# Nanobody mutations against a Latescibacteria nucleotidyltransferase domain protein

The target is the polymerase beta nucleotidyltransferase domain-containing protein of a Latescibacteria bacterium.

Target sequence: MFLVKKRGNPRMIHASKMKTVRTTEEELEEVARQFDGREDVVAIYVFGSFVTRRKRPEDIDVCVITRRRLDLEGELEVAARFPDDVDVIFFYRLPVKVRFNVFRQGRPLLVNDEDALLEVKARTIRQYQDSYRWIQRYRLRWFK

Starting nanobody, numbered sequentially: EVQLVESGGGLVQAGGSLRLSCVASGITIRHHLMAWYRQPPGNERDWVATIDGGYTLYADSVKGRFTVSRDNAKNTLYLQMNSLEPEDTATYYCWDFQSKIWGQGTLVTVSS

In silico complex, binder last:
């Protein structure tokens, strides 16, 4: 009778995430090119584990920035183009702080409309600043 | 230490022009998203213009009159303000996205 070795013990929680994130950034770039010139897609960013070289359960691997909100069918169609081991989320579903960090920490895989993207960036920055306006006024008054 | 220092503000008559400078130290602004804001007397700080790479965006109230630009060799952001109106009176601030640092501001007063 042979003892069956316990599988994947030191990586049971973290290893499954590492093993399921097999897609390279180069492969993601190839997938993103399927959206080249698509009117409803402004840009696609890689974010989270691919940028930080770490994977956490709540990390967002790919962020899709669209010109308008998509219905469920549209979201599923877009997400289906990506490998199953890649987390895909839409920019409009993110909280403002996370949206801000997409631009601070993320990298673009595709940009279809640079002017629209800058409008999204500028709006996101203003929303982020409005969320912390009292802190910024405090700093301006006391750090002269 | 990261600093942004604005200069070039002053008193100007309506219809006139000014160029504001924002000199950065402690960071290289070459690839940074940067912006100009203004705070009119007694009012909240308003966005004016943003530059990111070769792309620019302007508030509707300043389009066609103001131009944001960057001189990478001097590590300096500029705001060229033409056809100034009394409503442009404000303290002008530059801001860097990456560092989240504000400058101290430079006062622009446009007289009628």
């Amino acid at each position: 009778m042979f003892l069956v070795k316990k599988r994947g013990n030191p990586r049971m929680i973290h290893a499954s995430k590492m093993k399921t994130v097999r897609t390279t950034e180069e492969e993601l770039e190839e997938v993103a090119r399927q959206f080249d010139g698509r009117e409803d897609v402004v840009a696609i960013y890689v974010f989270g584990s691919f940028v930080t070289r770490r994977k956490r359960p709540e990390d967002i691997d790919v962020c899709v920035i669209t010109r308008r909100r998509l219905d469920l069918e549209g979201e599923l169609e877009v997400a289906a183009r990506f490998p199953d081991d890649v987390d895909v989320i839409f920019f409009y579903r993110l909280p403002v702080k996370v949206r801000f960090n997409v631009f601070r920490q993320g990298r673009p895989l595709l940009v279809n409309d640079e002017d629209a993207l800058l409008e999204v960036k500028a709006r996101t920055i203003r929303q982020y600043q409005d969320s912390y306006r009292w802190i910024q006024r405090y700093r301006l008054r006391w750090f002269k | 230490e990261v600093q942004l220092v604005e200069s070039g503000g002053g008193l100007v008559q309506a219809g006139g022009s000014l160029r504001l400078s924002c000199v950065a130290s402690g960071i290289t602004i070459r690839h940074h998203l940067m912006a100009w804001y203004r705070q009119p007397p007694g009012n909240e700080r308003d966005w004016v213009a943003t530059i990111d790479g070769g792309y620019t965006l302007y508030a509707d109230s300043v389009k066609g009159r103001f131009t944001v630009s960057r001189d990478n060799a001097k590590n300096t952001l500029y705001l060229q303000m033409n056809s100034l109106e009394p409503e442009d009176t404000a303290t002008y601030y530059c801001w860097d996205f990456q560092s989240k640092i504000w400058g101290q501001g430079t006062l622009v007063t446009v007289s009628s």

Every structure and binding outcome here is a computed prediction, not a measurement.

1. Can you tell me whether p.Leu33Tyr + p.Phe97Asn should bind more or less avidly than the starting design? Less avidly, by prediction. The binder's Leu33, in CDR1, rests against target Lys121 and Ile125, while its Phe97, in CDR3, meets target Phe100, Phe103, Arg104 and Ile125. The variant has no reliable placement. Polar asparagine probably suits that oily patch poorly, but either mutation could be responsible.

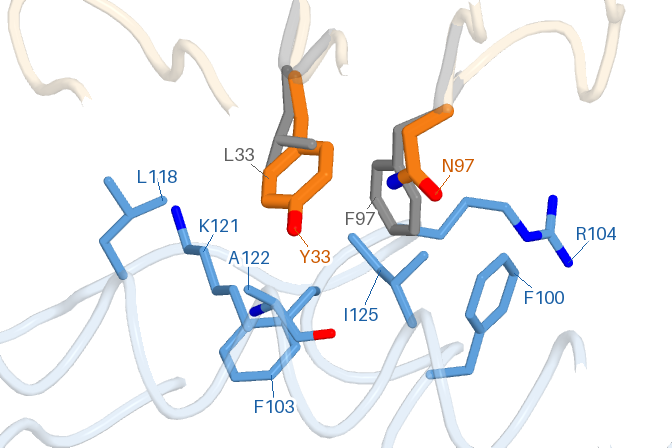
Mutations p.Leu33Tyr + p.Phe97Asn are overlaid on the earlier pose, with old side chains gray, new ones orange and target residues, including Phe100, Lys121 and Ile125, blue. Throughout, dashed lines are the polar contacts of just the one model drawn; the text follows the consensus of the predictions, so the two can differ.

2. Is predicted binding better after p.Thr50Leu + p.Phe97Trp, or not? No, it's worse. The binder's Thr50, in CDR2, only grazes target Leu118 and Ala122. Both mutations add bulk, so crowding is plausible, though no dependable pose shows it.

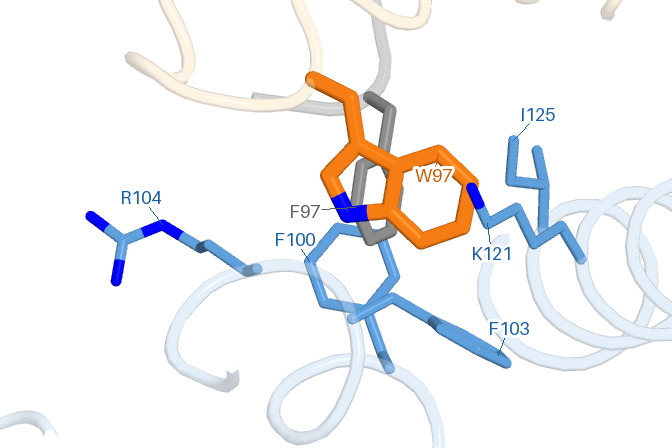
Mutation p.Phe97Trp appears beside target Phe100, Phe103, Arg104 and Ile125.

3. Would p.Phe97Leu be expected to raise or lower binding? Raise it, most likely, and this variant becomes the incumbent. Leucine keeps the same target partners: Phe100, Phe103, Arg104 and Ile125. A smaller, branched hydrophobic group may fit among them more comfortably than a rigid ring.

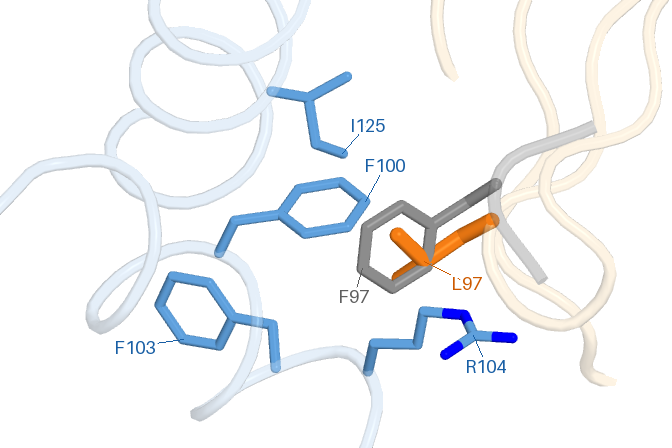
Mutation p.Phe97Leu is shown with target Phe100, Phe103, Arg104 and Ile125.

4. Should p.Leu33Tyr + p.Leu57Phe bind more or less avidly than the incumbent? Far less avidly, the prediction says. The binder's Leu57, in CDR2, lies against target Leu118 and Glu119. With two interface leucines turned into aromatics, no convincing pose remains; either ring may be too large.

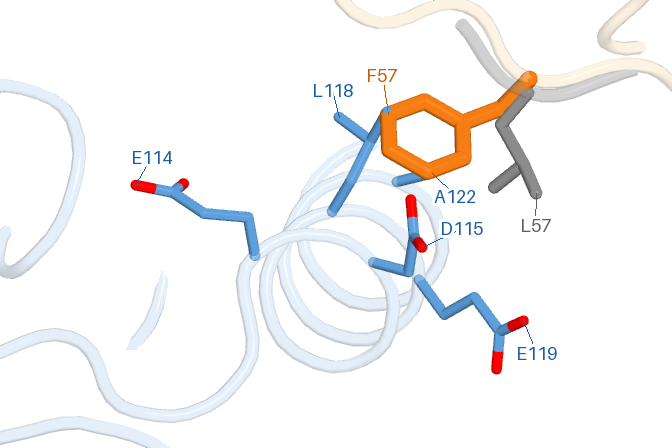
Mutation p.Leu57Phe is overlaid on the earlier pose near target Leu118 and Glu119.

5. Is modelled binding better after p.Leu33Ile? No, it's far worse. The packing against target Lys121 and Ile125 can no longer be placed reliably. Isoleucine matches leucine in size but branches closer to the backbone, suggesting that shape matters here as well as oiliness.

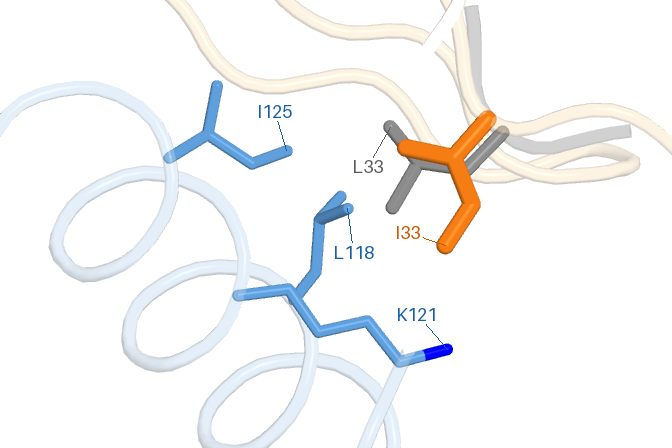
Mutation p.Leu33Ile appears with target Leu118, Lys121 and Ile125.

6. Would you expect p.Thr56Ile + p.Leu97Phe to raise or lower binding? Lower it sharply, most likely. The binder's Thr56, in CDR2, merely brushes target Leu118, and the variant's pose is uncertain. Restoring phenylalanine undoes an earlier gain, although isoleucine may add to the loss.

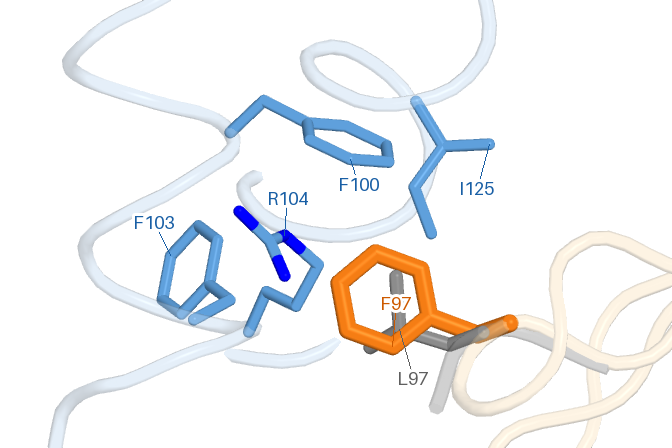
Mutation p.Leu97Phe is drawn beside target Phe100, Phe103, Arg104 and Ile125.

7. Does p.Asp52Gln + p.Gln98Asp bind more or less avidly? Much less avidly, as modelled. In the incumbent, CDR2's Asp52 forms a salt bridge with target Lys121, and CDR3's Gln98 makes a backbone hydrogen bond to target Arg104. Neutral glutamine cannot preserve that charge pair, but with two mutations and no trustworthy pose, the cause stays open.

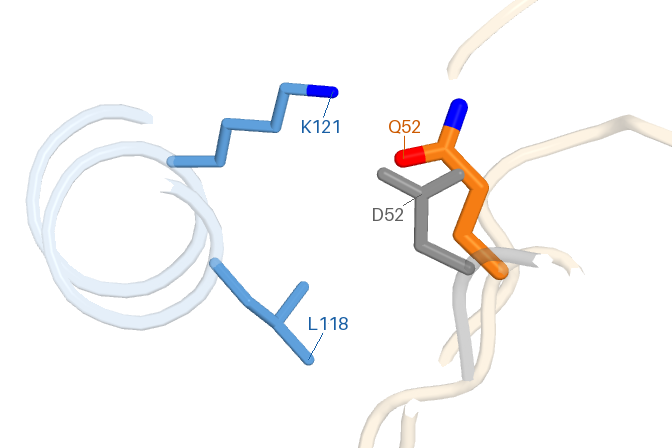
Mutation p.Asp52Gln is overlaid on the earlier pose near target Leu118 and Lys121.

8. Is binding predicted to improve with p.Lys100His, or not? No, it falls steeply. The binder's Lys100, in CDR3, leans on target Phe100 and Arg104 despite sharing arginine's positive charge. Histidine yields no settled pose, perhaps because its ring cannot replace lysine's long, flexible chain.

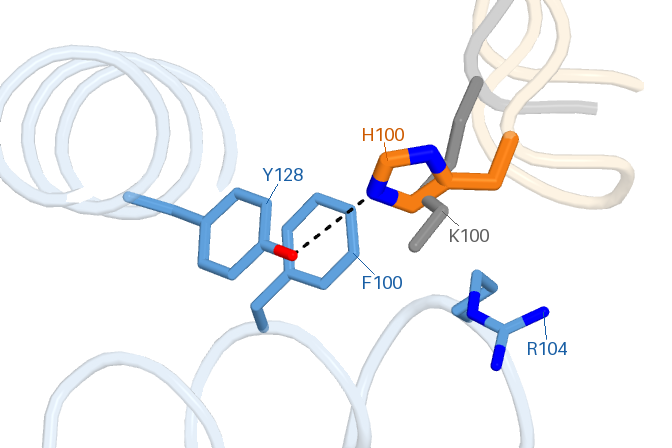
Mutation p.Lys100His appears with target Phe100, Arg104 and Tyr128.

9. Relative to the incumbent, would p.Thr56Gln be expected to raise or lower binding? Lower it, most likely. Threonine and glutamine both just skim target Leu118, so the contacts do not explain the loss.

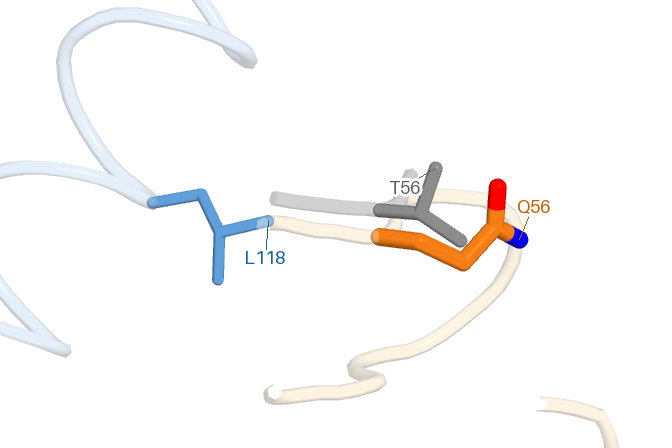
Mutation p.Thr56Gln is shown beside target Leu118.

10. Can you say whether p.Trp95Ile binds more or less avidly? Far less avidly, by prediction. The incumbent's Trp95, in CDR3, presses against target Phe100 and Ile125. Isoleucine presumably cannot cover the same surface as the broad indole ring, and no credible pose emerges.

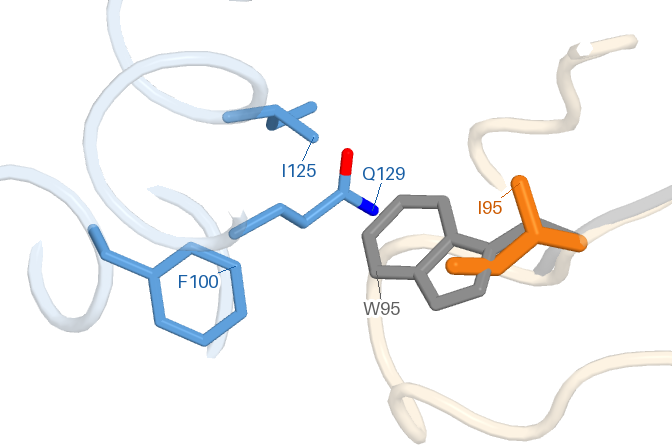
Mutation p.Trp95Ile is overlaid on the earlier pose near target Phe100, Ile125 and Gln129.

11. Is computed binding better after p.Tyr55Trp + p.Thr56Val? No, it's much worse. The binder's Tyr55, in CDR2, sits against target Glu114, with its neighbor Thr56 near target Leu118. Both mutations remove a hydroxyl, which may be unwelcome near an acidic surface, but the pose is too uncertain to tell.

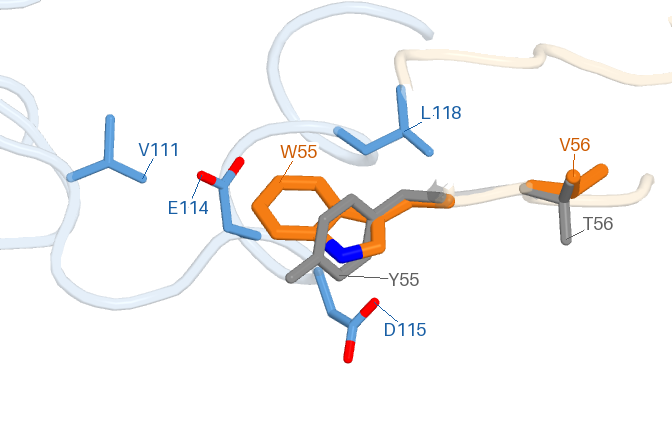
Mutations p.Tyr55Trp + p.Thr56Val are overlaid on the earlier pose near target Glu114, Asp115 and Leu118.

12. Would p.Gln98Ile be expected to raise or lower binding? Raise it, most likely, giving a new incumbent with Leu97 and Ile98. The backbone hydrogen bond to target Arg104 survives, since it does not need glutamine's side chain. That unchanged contact leaves the gain unexplained.

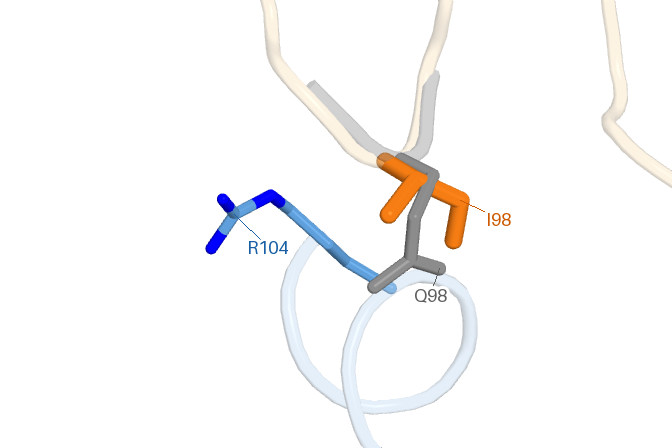
Mutation p.Gln98Ile is drawn with target Arg104.

13. Should p.Lys100Asp bind more or less avidly than this incumbent? Far less avidly, as modelled. An acid might seem ideal near target Arg104, yet aspartate makes only glancing contact with it and with target Phe100 and Tyr128. It appears too short to keep lysine's packing. A salt bridge gained between the binder's framework Glu44 and target Arg133 does not compensate.

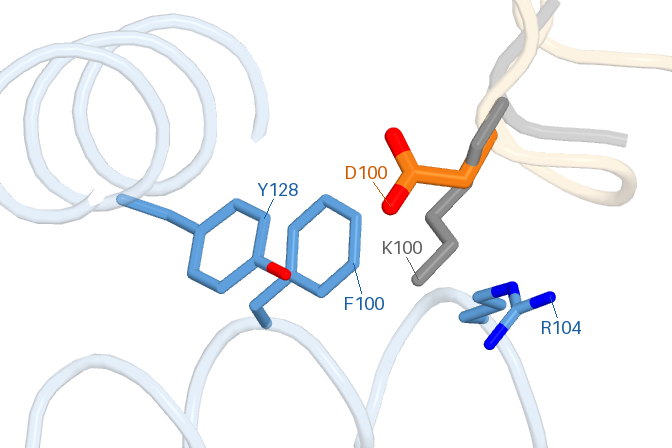
Mutation p.Lys100Asp appears beside target Phe100, Arg104 and Tyr128.

14. Is predicted binding better after p.Leu97Gln, or not? No, it's far worse. Leucine nestles among target Phe100, Phe103, Arg104 and Ile125, whereas the variant cannot be placed with confidence. Burying a polar amide in that largely hydrophobic patch is probably costly.

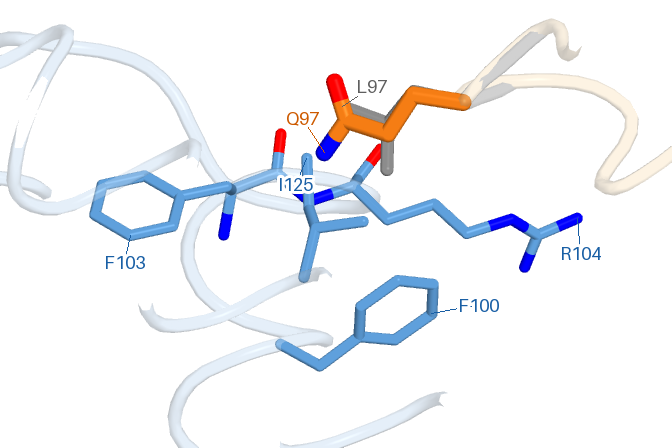
Mutation p.Leu97Gln is overlaid on the earlier pose near target Phe100, Phe103, Arg104 and Ile125.

15. Would you expect p.Leu57Pro + p.Ser99Thr to raise or lower binding? Lower it greatly, most likely. The binder's Ser99, in CDR3, has no lasting target contact, and the variant has no reliable pose. Proline could forfeit leucine's packing against target Leu118 and Glu119 and distort the backbone, though its effect is not isolated.

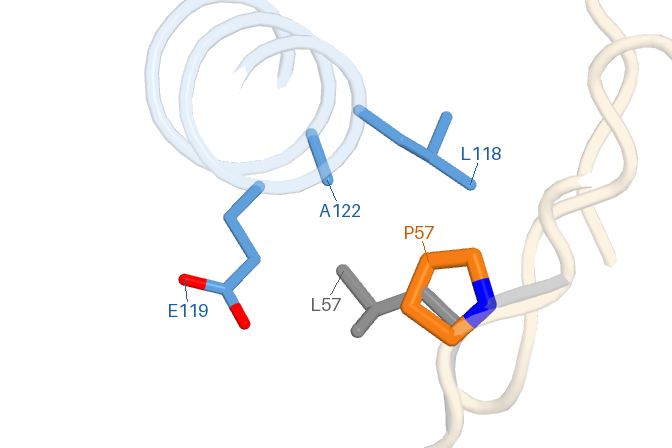
Mutation p.Leu57Pro is overlaid on the earlier pose near target Leu118, Glu119 and Ala122.

16. Does p.Tyr55Arg + p.Ile98Gln bind more or less avidly? More avidly, the prediction says, and both mutations carry forward. Arginine keeps the packing against target Glu114 and adds a salt bridge to target Asp115, while the restored glutamine retains the backbone bond to target Arg104. Only Arg55 separates this design from variant 3, so it earns the credit, plausibly through that charge pair.

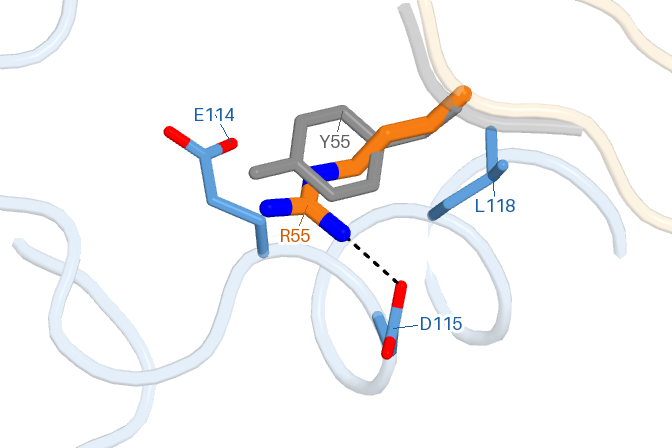
Mutation p.Tyr55Arg is shown with target Glu114, Asp115 and Leu118.

17. Is modelled binding better after p.Thr50Ile? No, it's worse. Threonine scarcely reaches target Leu118 and Ala122, while isoleucine settles against Ala122. Closer contact need not help: the extra bulk or the lost hydroxyl may disturb the surrounding fit.

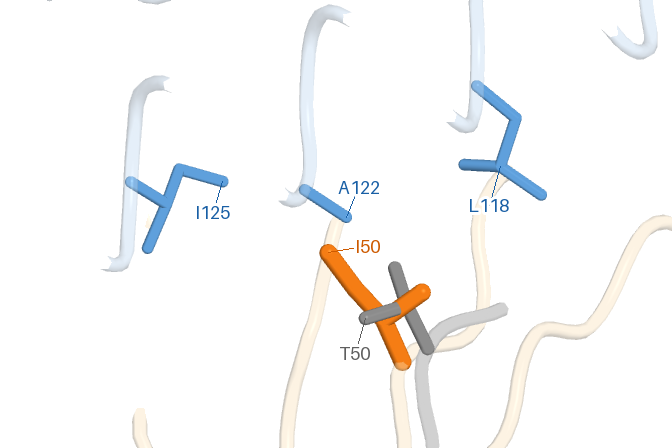
Mutation p.Thr50Ile appears with target Leu118, Ala122 and Ile125.

18. Would p.His31Asn + p.Lys100Glu be expected to raise or lower binding? Neither; it likely stays about the same, and the incumbent remains. Binder position 31, in CDR1, makes no steady contact either way. Glutamate preserves the packing against target Phe100 and Arg104 and forms a salt bridge with the latter. Set beside aspartate's result, this suggests that reach matters more than charge, although the CDR1 mutation could mask a benefit.

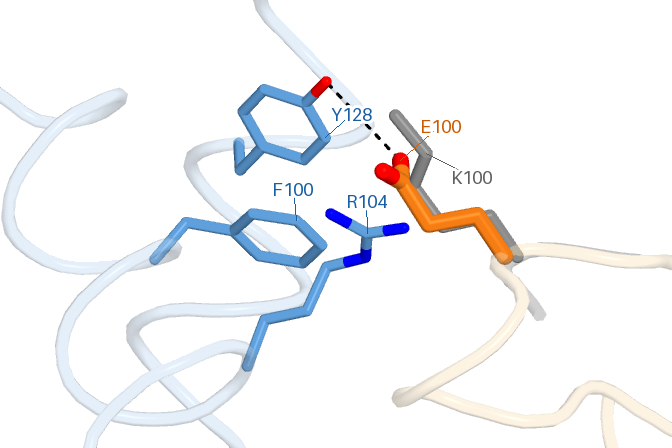
Mutation p.Lys100Glu is drawn beside target Phe100, Arg104 and Tyr128.

The best design overall is variant 16, which differs from the start by p.Tyr55Arg + p.Phe97Leu. It is predicted to bind far better than the starting nanobody, with moderate confidence in its interface.

Final sequence: EVQLVESGGGLVQAGGSLRLSCVASGITIRHHLMAWYRQPPGNERDWVATIDGGRTLYADSVKGRFTVSRDNAKNTLYLQMNSLEPEDTATYYCWDLQSKIWGQGTLVTVSS

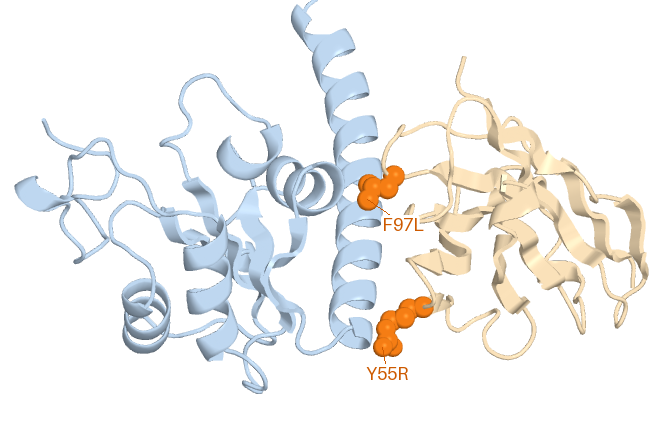
The final complex shows the target in pale blue and the binder in pale orange, with the side chains from p.Tyr55Arg + p.Phe97Leu as orange spheres.

What, then, does this target want? In CDR3, the predictions favor a compact hydrophobic leucine at 97 against target Phe100, Phe103, Arg104 and Ile125, supported by a broad tryptophan at 95 and a long, flexible side chain at 100. In CDR1, they favor leucine at 33 against target Lys121 and Ile125. In CDR2, they favor arginine at 55 beside the target's acidic Glu114 and Asp115, and small threonines at 50 and 56.

The favored design also keeps Asp52 paired with target Lys121, and Leu57 against target Leu118 and Glu119, though neither is mutated alone. Its framework contacts remain untested: Tyr37 and Trp102 meet target Gln129, and Trp47 meets target Ala122 and Arg126.

On the binder, the predictions argue against polar or aromatic residues at 97, isoleucine at 33, 50 or 95, and histidine or aspartate at 100, where complementary charge seems a poor exchange for lost packing.